The binder covers a patch of D-ribose pyranase from Bacteroidota that takes in helices, loops and strands, with charged side chains lying among hydrophobic ones. It is a minibinder of 71 residues. All the structures and effects described here are computed, with each design judged at its modelled interface, and none is measured.

Target sequence: MSWKRQLKEALPLLGHRNWILVVDKAYPLQSAQGITTIYTNERLLYVLKYLLKRMRREQHVKPIVYNDKELLFMRDDLCEGIDTFKSELTRLLSKSDVQVLPHEQIFSKLEEASAHFNVLVLKSDCLMPYTSVFLELDCGYWAAYKEKTLRERIS

Starting binder: NLNLTEAERQAKIAKYKDYIASYKELDKLLQEVIKEAEDEGRKNSAQYFKAAKKANQAMLKHAQAMLKKLQ

Structure prediction before any mutation:
């Protein structure tokens, strides 16, 4: 089964608190039962573009995108090709809800999430470090201001 | 480094010219996506793209200074 078909079958099952990761090739294969890893054999930004397109059709989830803070400070002098990657990534994320954290802090969030909730890892062919893109799934039909209003009614 | 051969100097000049071109393209893109994020009320994204723009501008300024010293 292709990785695209596997993704299409997984998305209806994933919800609030699940994560989908698009990772570089050296990203570790994790043994936790809640983590499913699919090797895509594709370029990272191709996988990300496809994933974002599929998610825009879903009404039950919306992604919060995390990028490594380290990526902001990488240039071609440290990693050939990273400047072009950053330009293309910026274009792909222009309409997304994006946040930045140091890699260690993103990994800590993933460790907590994977203890109780499924994580889907889409592993790419990318050979550049700190290029992974981490999507936390949030409820697509709720909002913080509505939650605040509800909490005030209950008190 | 002040002790460069002429071949090394020309190679560095070409490198910094390429970096400058790339940094200028990204700066323009970031300016556009920051405005989009602000117009749509996406505060976290605007802050992310502004941080990226600051980092990129620092590297552009450095590359321009290095190119000037080499020429």
């Amino acid at each position: 089964m292709s990785w695209k078909r596997q993704l299409k079958e997984a998305l209806p099952l994933l919800g609030h608190r699940n994560w989908i990761l698009v990772v570089d090739k050296a990203y570790p294969l994790q043994s936790a039962q809640g983590i499913t890893t699919i090797y895509t054999n594709e370029r990272l930004l191709y996988v990300l573009k496809y994933l974002l397109k599929r998610m825009r059709r879903e009404q039950h989830v919306k992604p919060i995108v995390y990028n490594d803070k380290e990526l902001l400070f990488m240039r071609d002098d440290l990693c050939e090709g990273i400047d072009t990657f950053k330009s293309e990534l910026t274009r792909l994320l222009s309409k997304s809800d994006v946040q930045v954290l140091p890699h260690e802090q993103i990994f800590s969030k993933l460790e907590e999430a994977s203890a109780h909730f499924n994580v889907l890892v889409l592993k790419s062919d990318c050979l550049m470090p700190y290029t992974s893109v981490f999507l936390e799934l949030d409820c697509g039909y709720w909002a913080a201001y509505k939650e605040k209003t509800l909490r005030e009614r209950i008190s | 480094n002040l002790n460069l051969t002429e071949a090394e100097r020309q190679a560095k000049i070409a490198k910094y010219k390429d970096y400058i071109a790339s940094y200028k393209e990204l700066d323009k893109l970031l300016q556009e996506v920051i405005k989009e994020a602000e117009d749509e009320g996406r505060k976290n994204s605007a802050q992310y793209f502004k941080a990226a723009k600051k980092a990129n501008q620092a590297m552009l300024k450095h590359a321009q200074a290095m190119l000037k010293k080499l020429q």

The binder's first helix runs past the target's Asp76, Ser87, Thr90, Arg91 and Lys95, while its second crosses from Val98 toward Leu72 and Arg75. Every swap is made in the binder, and each variant is compared with the incumbent, the best design so far.

What does p.Ser45Gln do? Predicted affinity decreases. Ser45, in the binder's second helix, hydrogen-bonds to the backbone of the target's Ser96 and Val98. With glutamine, the complex cannot be modelled reliably. The longer side chain may not fit so close to the target's main chain.

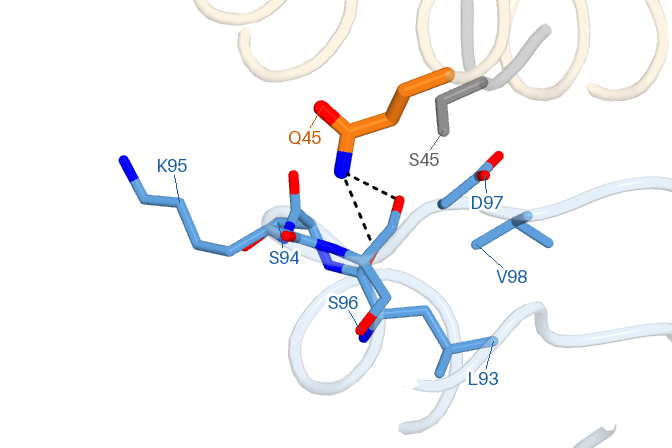
The p.Ser45Gln swap beside target residues Leu93 to Val98, with the old side chain gray, the new one orange and the target's residues blue. The close-ups each come from a single predicted structure, whose polar contacts are dashed; the text follows the consensus of the predictions, so the two can differ.

How does p.Ser45Leu fare? It is predicted to diminish binding greatly, and again no dependable binding mode emerges. Leucine adds bulk and has no hydroxyl for the backbone of the target's Ser96 and Val98, so either crowding or lost hydrogen bonding could be responsible.

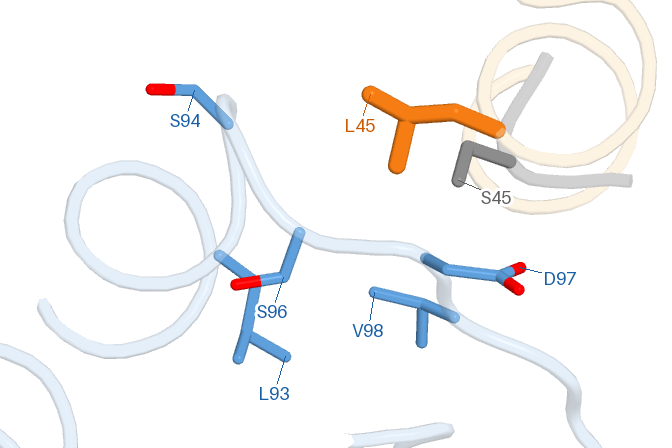
The p.Ser45Leu swap near the target's Ser96, Asp97 and Val98.

What follows from p.Ala55Ile, farther along the second helix? Predicted affinity increases, and this variant becomes the incumbent. Ala55 hydrogen-bonds through its backbone to the target's Arg75, whereas isoleucine rests against the target's Leu72 and Phe73. The larger hydrocarbon side chain probably buries hydrophobic surface that alanine cannot reach.

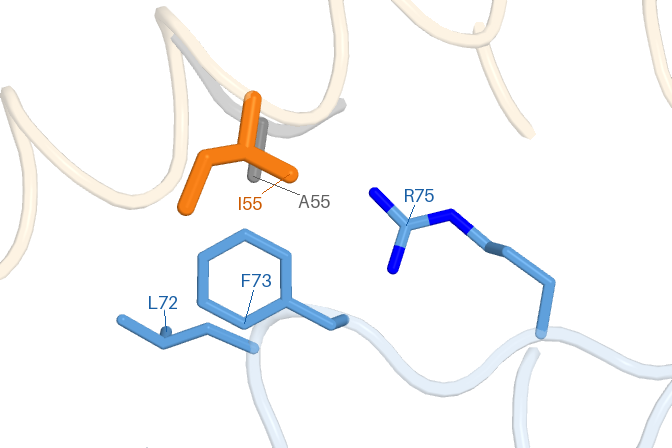
The p.Ala55Ile swap with the target's Leu72, Phe73 and Arg75.

What is the effect of p.Ser22Asp, in the first helix? Predicted affinity decreases. Ser22 only grazes the target's Asp83, and aspartate finds no lasting partner, perhaps because the acids repel. The binder's Ser45 gains a main-chain hydrogen bond to Val98, but its Leu29, Val33 and Asn56 lose contact with the target's Ser87, Thr90 and Arg75, respectively.

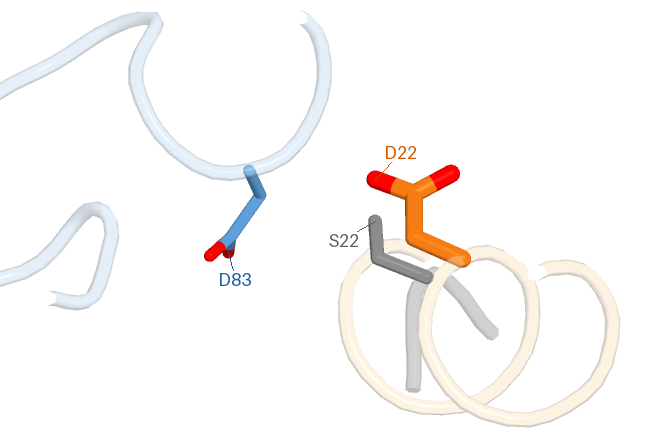
The p.Ser22Asp swap near the target's Asp83.

What about p.Ser45Thr? This swap is predicted to diminish binding. Threonine keeps serine's hydrogen bonds to the backbone of the target's Ser96 and Val98, and also presses against Val98. Since the hydrogen bonds survive, the likely problem is the extra methyl group in a tight space.

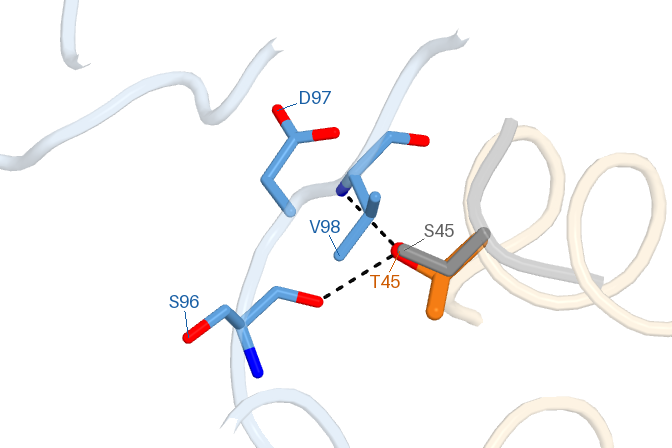
The p.Ser45Thr swap with the target's Ser96, Asp97 and Val98.

How does the complex respond to p.Ile55Lys? Predicted affinity decreases sharply. Isoleucine's fit against the target's Leu72 and Phe73 gives way to an uncertain placement of the binder. A positive charge plausibly suits neither that hydrophobic patch nor the target's nearby Arg75.

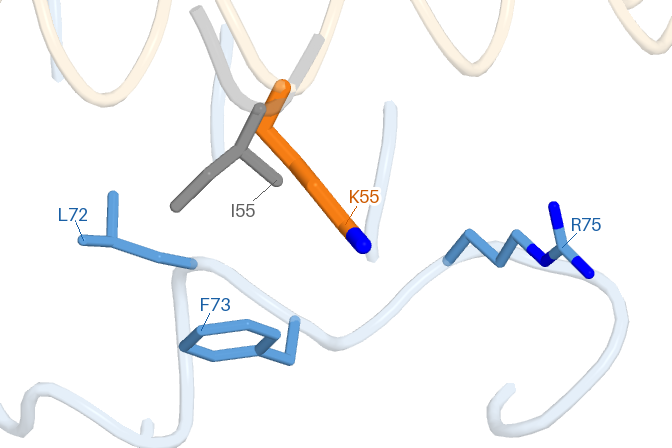
The p.Ile55Lys swap with the target's Leu72, Phe73 and Arg75.

What happens when p.Tyr48Met and p.Asn56Trp come together in the second helix? They are predicted to diminish binding greatly, leaving no trustworthy model of the complex. In the incumbent, Tyr48 hydrogen-bonds to the target's Asn67 and nestles among Leu72, Val98 and Val100, while Asn56 hydrogen-bonds to the target's Arg75. Methionine lacks the ring and hydroxyl, and tryptophan is far bulkier than asparagine, but the blame cannot be divided.

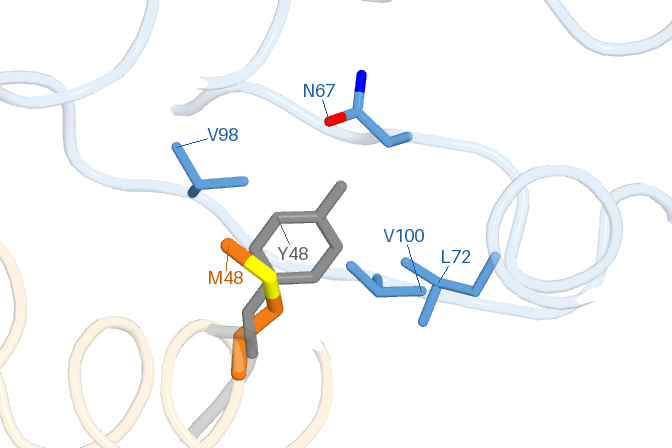
The p.Tyr48Met swap with the target's Asn67, Leu72, Val98 and Val100.

What comes of p.Leu29Ala? Predicted affinity decreases. From the first helix, leucine spans the target's Ser87, Thr90 and Arg91, while alanine reaches only Arg91. The binder's Ser22, Leu26 and Leu30 pick up contacts, and its Tyr48 stops leaning on Asn67. These shifts apparently fail to replace leucine's coverage of the target helix.

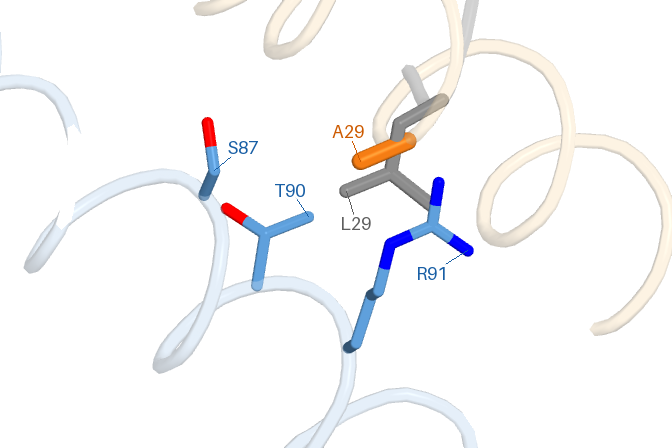
The p.Leu29Ala swap with the target's Ser87, Thr90 and Arg91.

How do p.Tyr23Phe and p.Arg42Tyr fare as a pair? Predicted affinity decreases steeply. Phenylalanine, in the first helix, still lies against the target's Arg75, although the binder's Asn56 loses its hydrogen bond there. Arg42, in the loop between the helices, hydrogen-bonds to the backbone of the target's Ser94 and Ser96 and touches Lys95, whereas tyrosine makes no stable contact. That loss is the more visible one, but either swap may contribute.

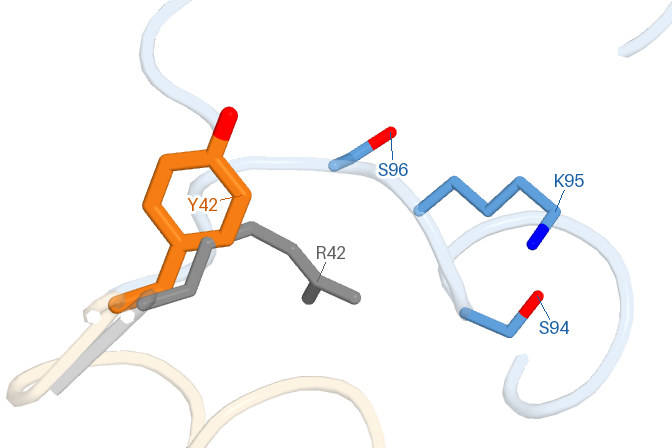
The p.Arg42Tyr swap with the target's Ser94, Lys95 and Ser96.

What does p.Met59Asp bring to the second helix? It is predicted to boost binding, and joins Ile55 in a new incumbent. Methionine simply lies against the target's Arg75, while aspartate keeps that contact and adds a salt bridge. Pairing the charges seems to outweigh the loss of contact between the binder's Val33 and the target's Thr90.

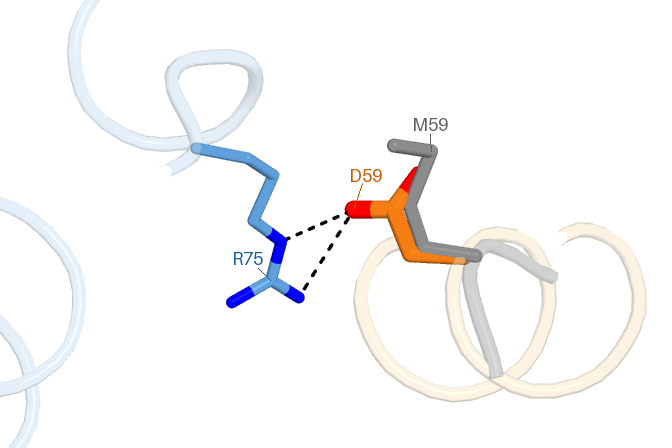
The p.Met59Asp swap with the target's Arg75.

What is the result of p.Asn44Leu? Predicted affinity is essentially unchanged, so the incumbent stays. Both side chains lean on the target's Gln99 from the second helix, which suggests that this contact depends little on polarity.

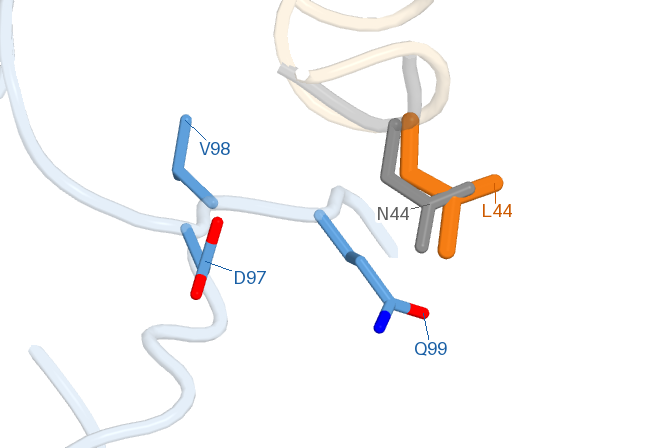
The p.Asn44Leu swap with the target's Asp97, Val98 and Gln99.

Where does p.Tyr23Glu lead? To a large decrease in predicted affinity. Tyrosine's contact with the target's Arg75 disappears, and glutamate ends up near the target's Asp83 instead of pairing with the arginine. Repulsion and the missing ring probably both count, despite a new contact between the binder's Leu26 and the target's Ser87.

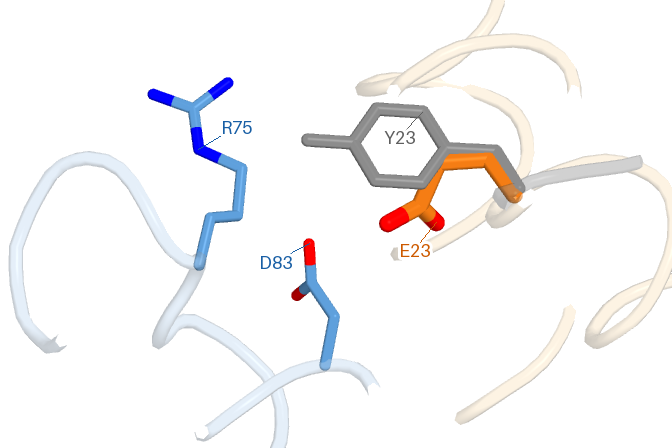
The p.Tyr23Glu swap with the target's Arg75 and Asp83.

What do p.Ser22Arg and p.Glu36Pro do together in the first helix? Predicted affinity holds about level, and neither is kept. Where serine skims Asp83, arginine forms salt bridges with the target's Asp76 and Asp83. Proline gives up Glu36's salt bridge to the target's Lys95, and the binder's Glu40 loses its bridge too. The binder's Leu26 also gains Ser87, while its Tyr48 leaves Leu72. Gains and losses may cancel, but neither swap is tested alone.

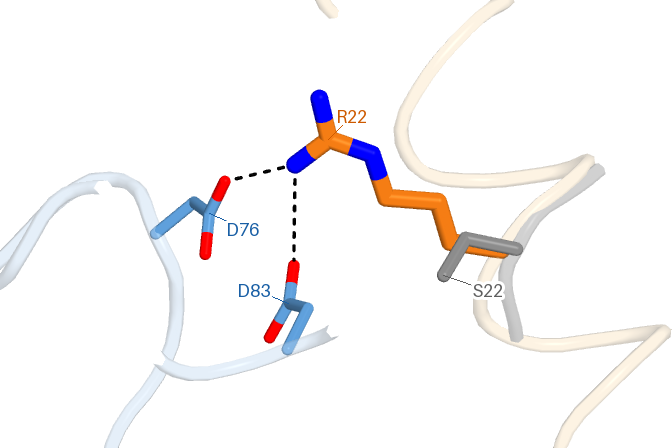
The p.Ser22Arg swap with the target's Asp76 and Asp83.

How does p.Ser45Ala compare? Predicted affinity scarcely moves, and serine stays. Alanine has no hydroxyl, but its main chain hydrogen-bonds to that of the target's Val98. Nearby, the binder's Tyr48 trades Leu72 for Gln99, and its Tyr19 and Leu26 gain contacts. With glutamine, leucine and threonine all faring worse, small size appears to matter more here than the hydroxyl.

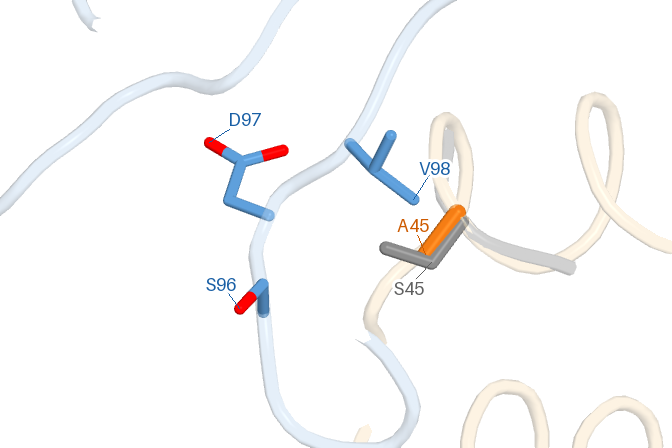
The p.Ser45Ala swap with the target's Ser96, Asp97 and Val98.

What does p.Ser45Leu do now that the incumbent carries Ile55 and Asp59? Once more it is predicted to diminish binding greatly. Serine's hold on the backbone of the target's Ser96 and Val98 is replaced by an unreliable model, so the gains farther along the helix do not seem to offset crowding here.

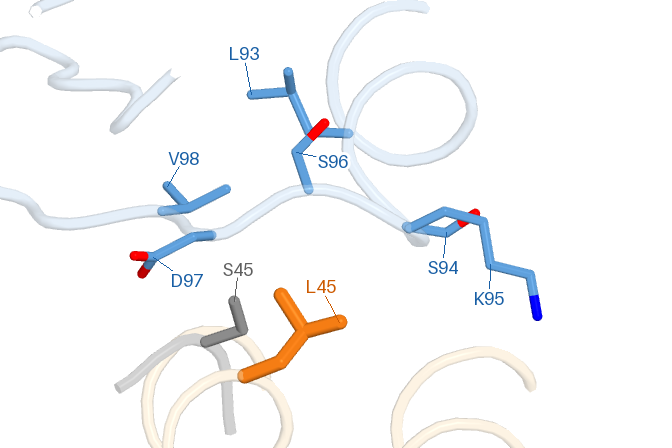
The p.Ser45Leu swap beside target residues Leu93 to Val98.

What about p.Tyr23Trp with p.Tyr48Leu? Predicted affinity decreases. Tryptophan maintains the contact with the target's Arg75 and adds a hydrogen bond to Asp83. Leucine still meets the target's Leu72, Val98 and Val100 but loses tyrosine's contact and hydrogen bond with Asn67. That loss is a plausible cause, although a cost from tryptophan cannot be excluded.

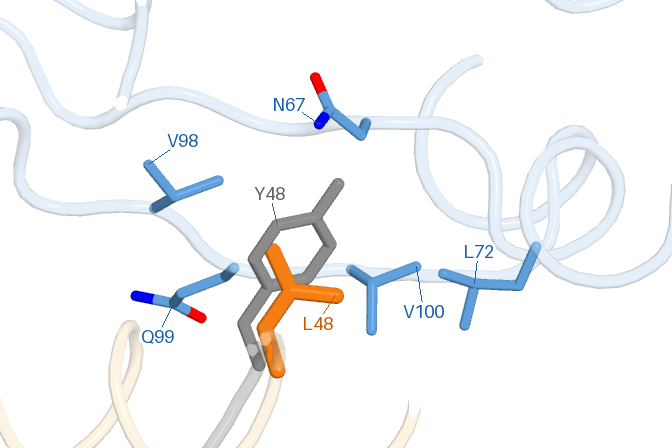
The p.Tyr48Leu swap with the target's Asn67, Leu72, Val98 and Val100.

What is the combined effect of p.Glu40Asp and p.Ala51Leu? The pair is predicted to boost binding, and both enter the incumbent. At the end of the first helix, the shorter aspartate loses Glu40's salt bridge to the target's Lys95. In the second helix, leucine reaches the target's Leu72, where alanine has no steady contact. Added hydrophobic burial is an appealing explanation, but no variant separates the swaps.

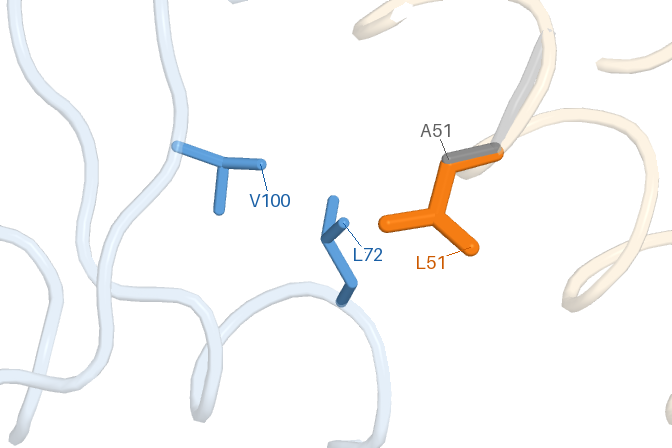
The p.Ala51Leu swap with the target's Leu72 and Val100.

How does p.Arg42Phe fare on its own? Predicted affinity decreases. Phenylalanine only brushes the target's Lys95 and Ser96, and cannot supply arginine's hydrogen bonds to the backbone of Ser94 and Ser96. The binder's Asp40 gains a salt bridge to Lys95, apparently too little to compensate. As with tyrosine, a ring seems a poor substitute for the guanidinium group.

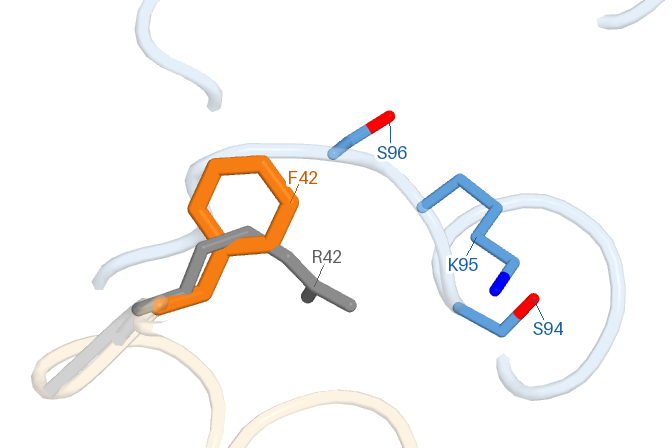
The p.Arg42Phe swap with the target's Ser94, Lys95 and Ser96.

What follows from p.Glu36Gln? Predicted affinity decreases sharply, and the binder's placement becomes uncertain. Glutamine has glutamate's shape without the charge for a salt bridge to the target's Lys95. Yet the earlier proline variant loses that bridge with no net cost. Its Arg22 may compensate, or the bridge may matter more in this incumbent; the contacts do not settle it.

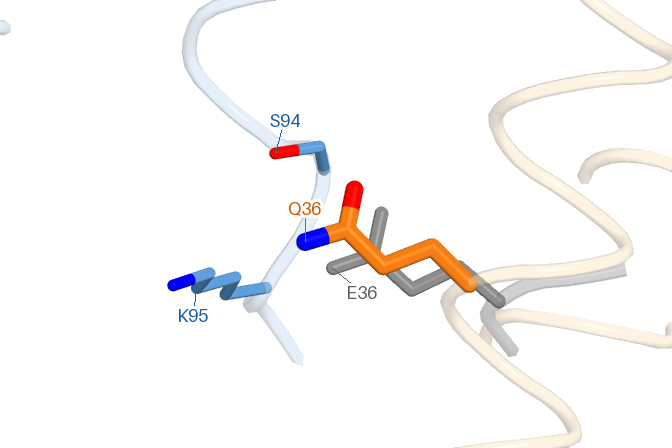
The p.Glu36Gln swap with the target's Ser94 and Lys95.

The best design overall carries p.Glu40Asp, p.Ala51Leu, p.Ala55Ile and p.Met59Asp. Its predicted affinity is far higher than that of the starting binder, and its interface is modelled with confidence.

Final binder: NLNLTEAERQAKIAKYKDYIASYKELDKLLQEVIKEAEDDGRKNSAQYFKLAKKINQADLKHAQAMLKKLQ

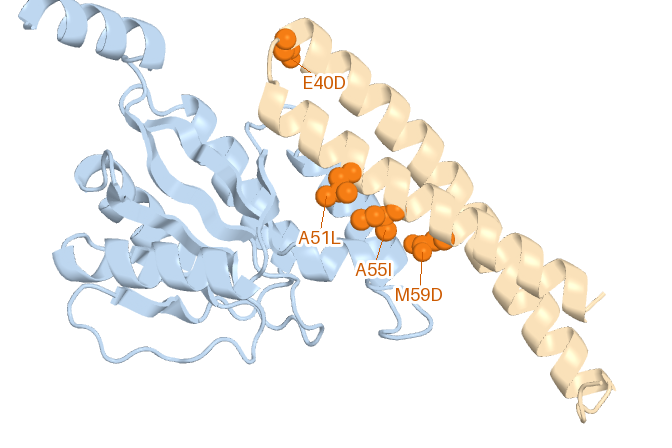
The whole final complex, with the target pale blue, the binder pale orange and the side chains that differ from the start as orange spheres.

Against this target, the predictions favor a second helix that covers Leu72 and Phe73 with hydrophobic side chains and meets Arg75 with an acid. On the binder, that means isoleucine at 55, aspartate at 59 and probably leucine at 51. Tyrosine at 48, changed only in paired swaps, appears to suit both the polar Asn67 and the hydrophobic residues around it. Position 45 should stay as small as serine or alanine, while 44 accepts asparagine or leucine.

Elsewhere on the binder, the predictions favor leucine at 29 against the target's helix, arginine at 42 to hydrogen-bond to the backbone of Ser94 and Ser96, and glutamate at 36 opposite Lys95, at least without compensating changes. They argue against extra bulk at 45, lysine at 55, aromatic rings at 42, and acids at 22 or 23, which lie near the target's Asp83.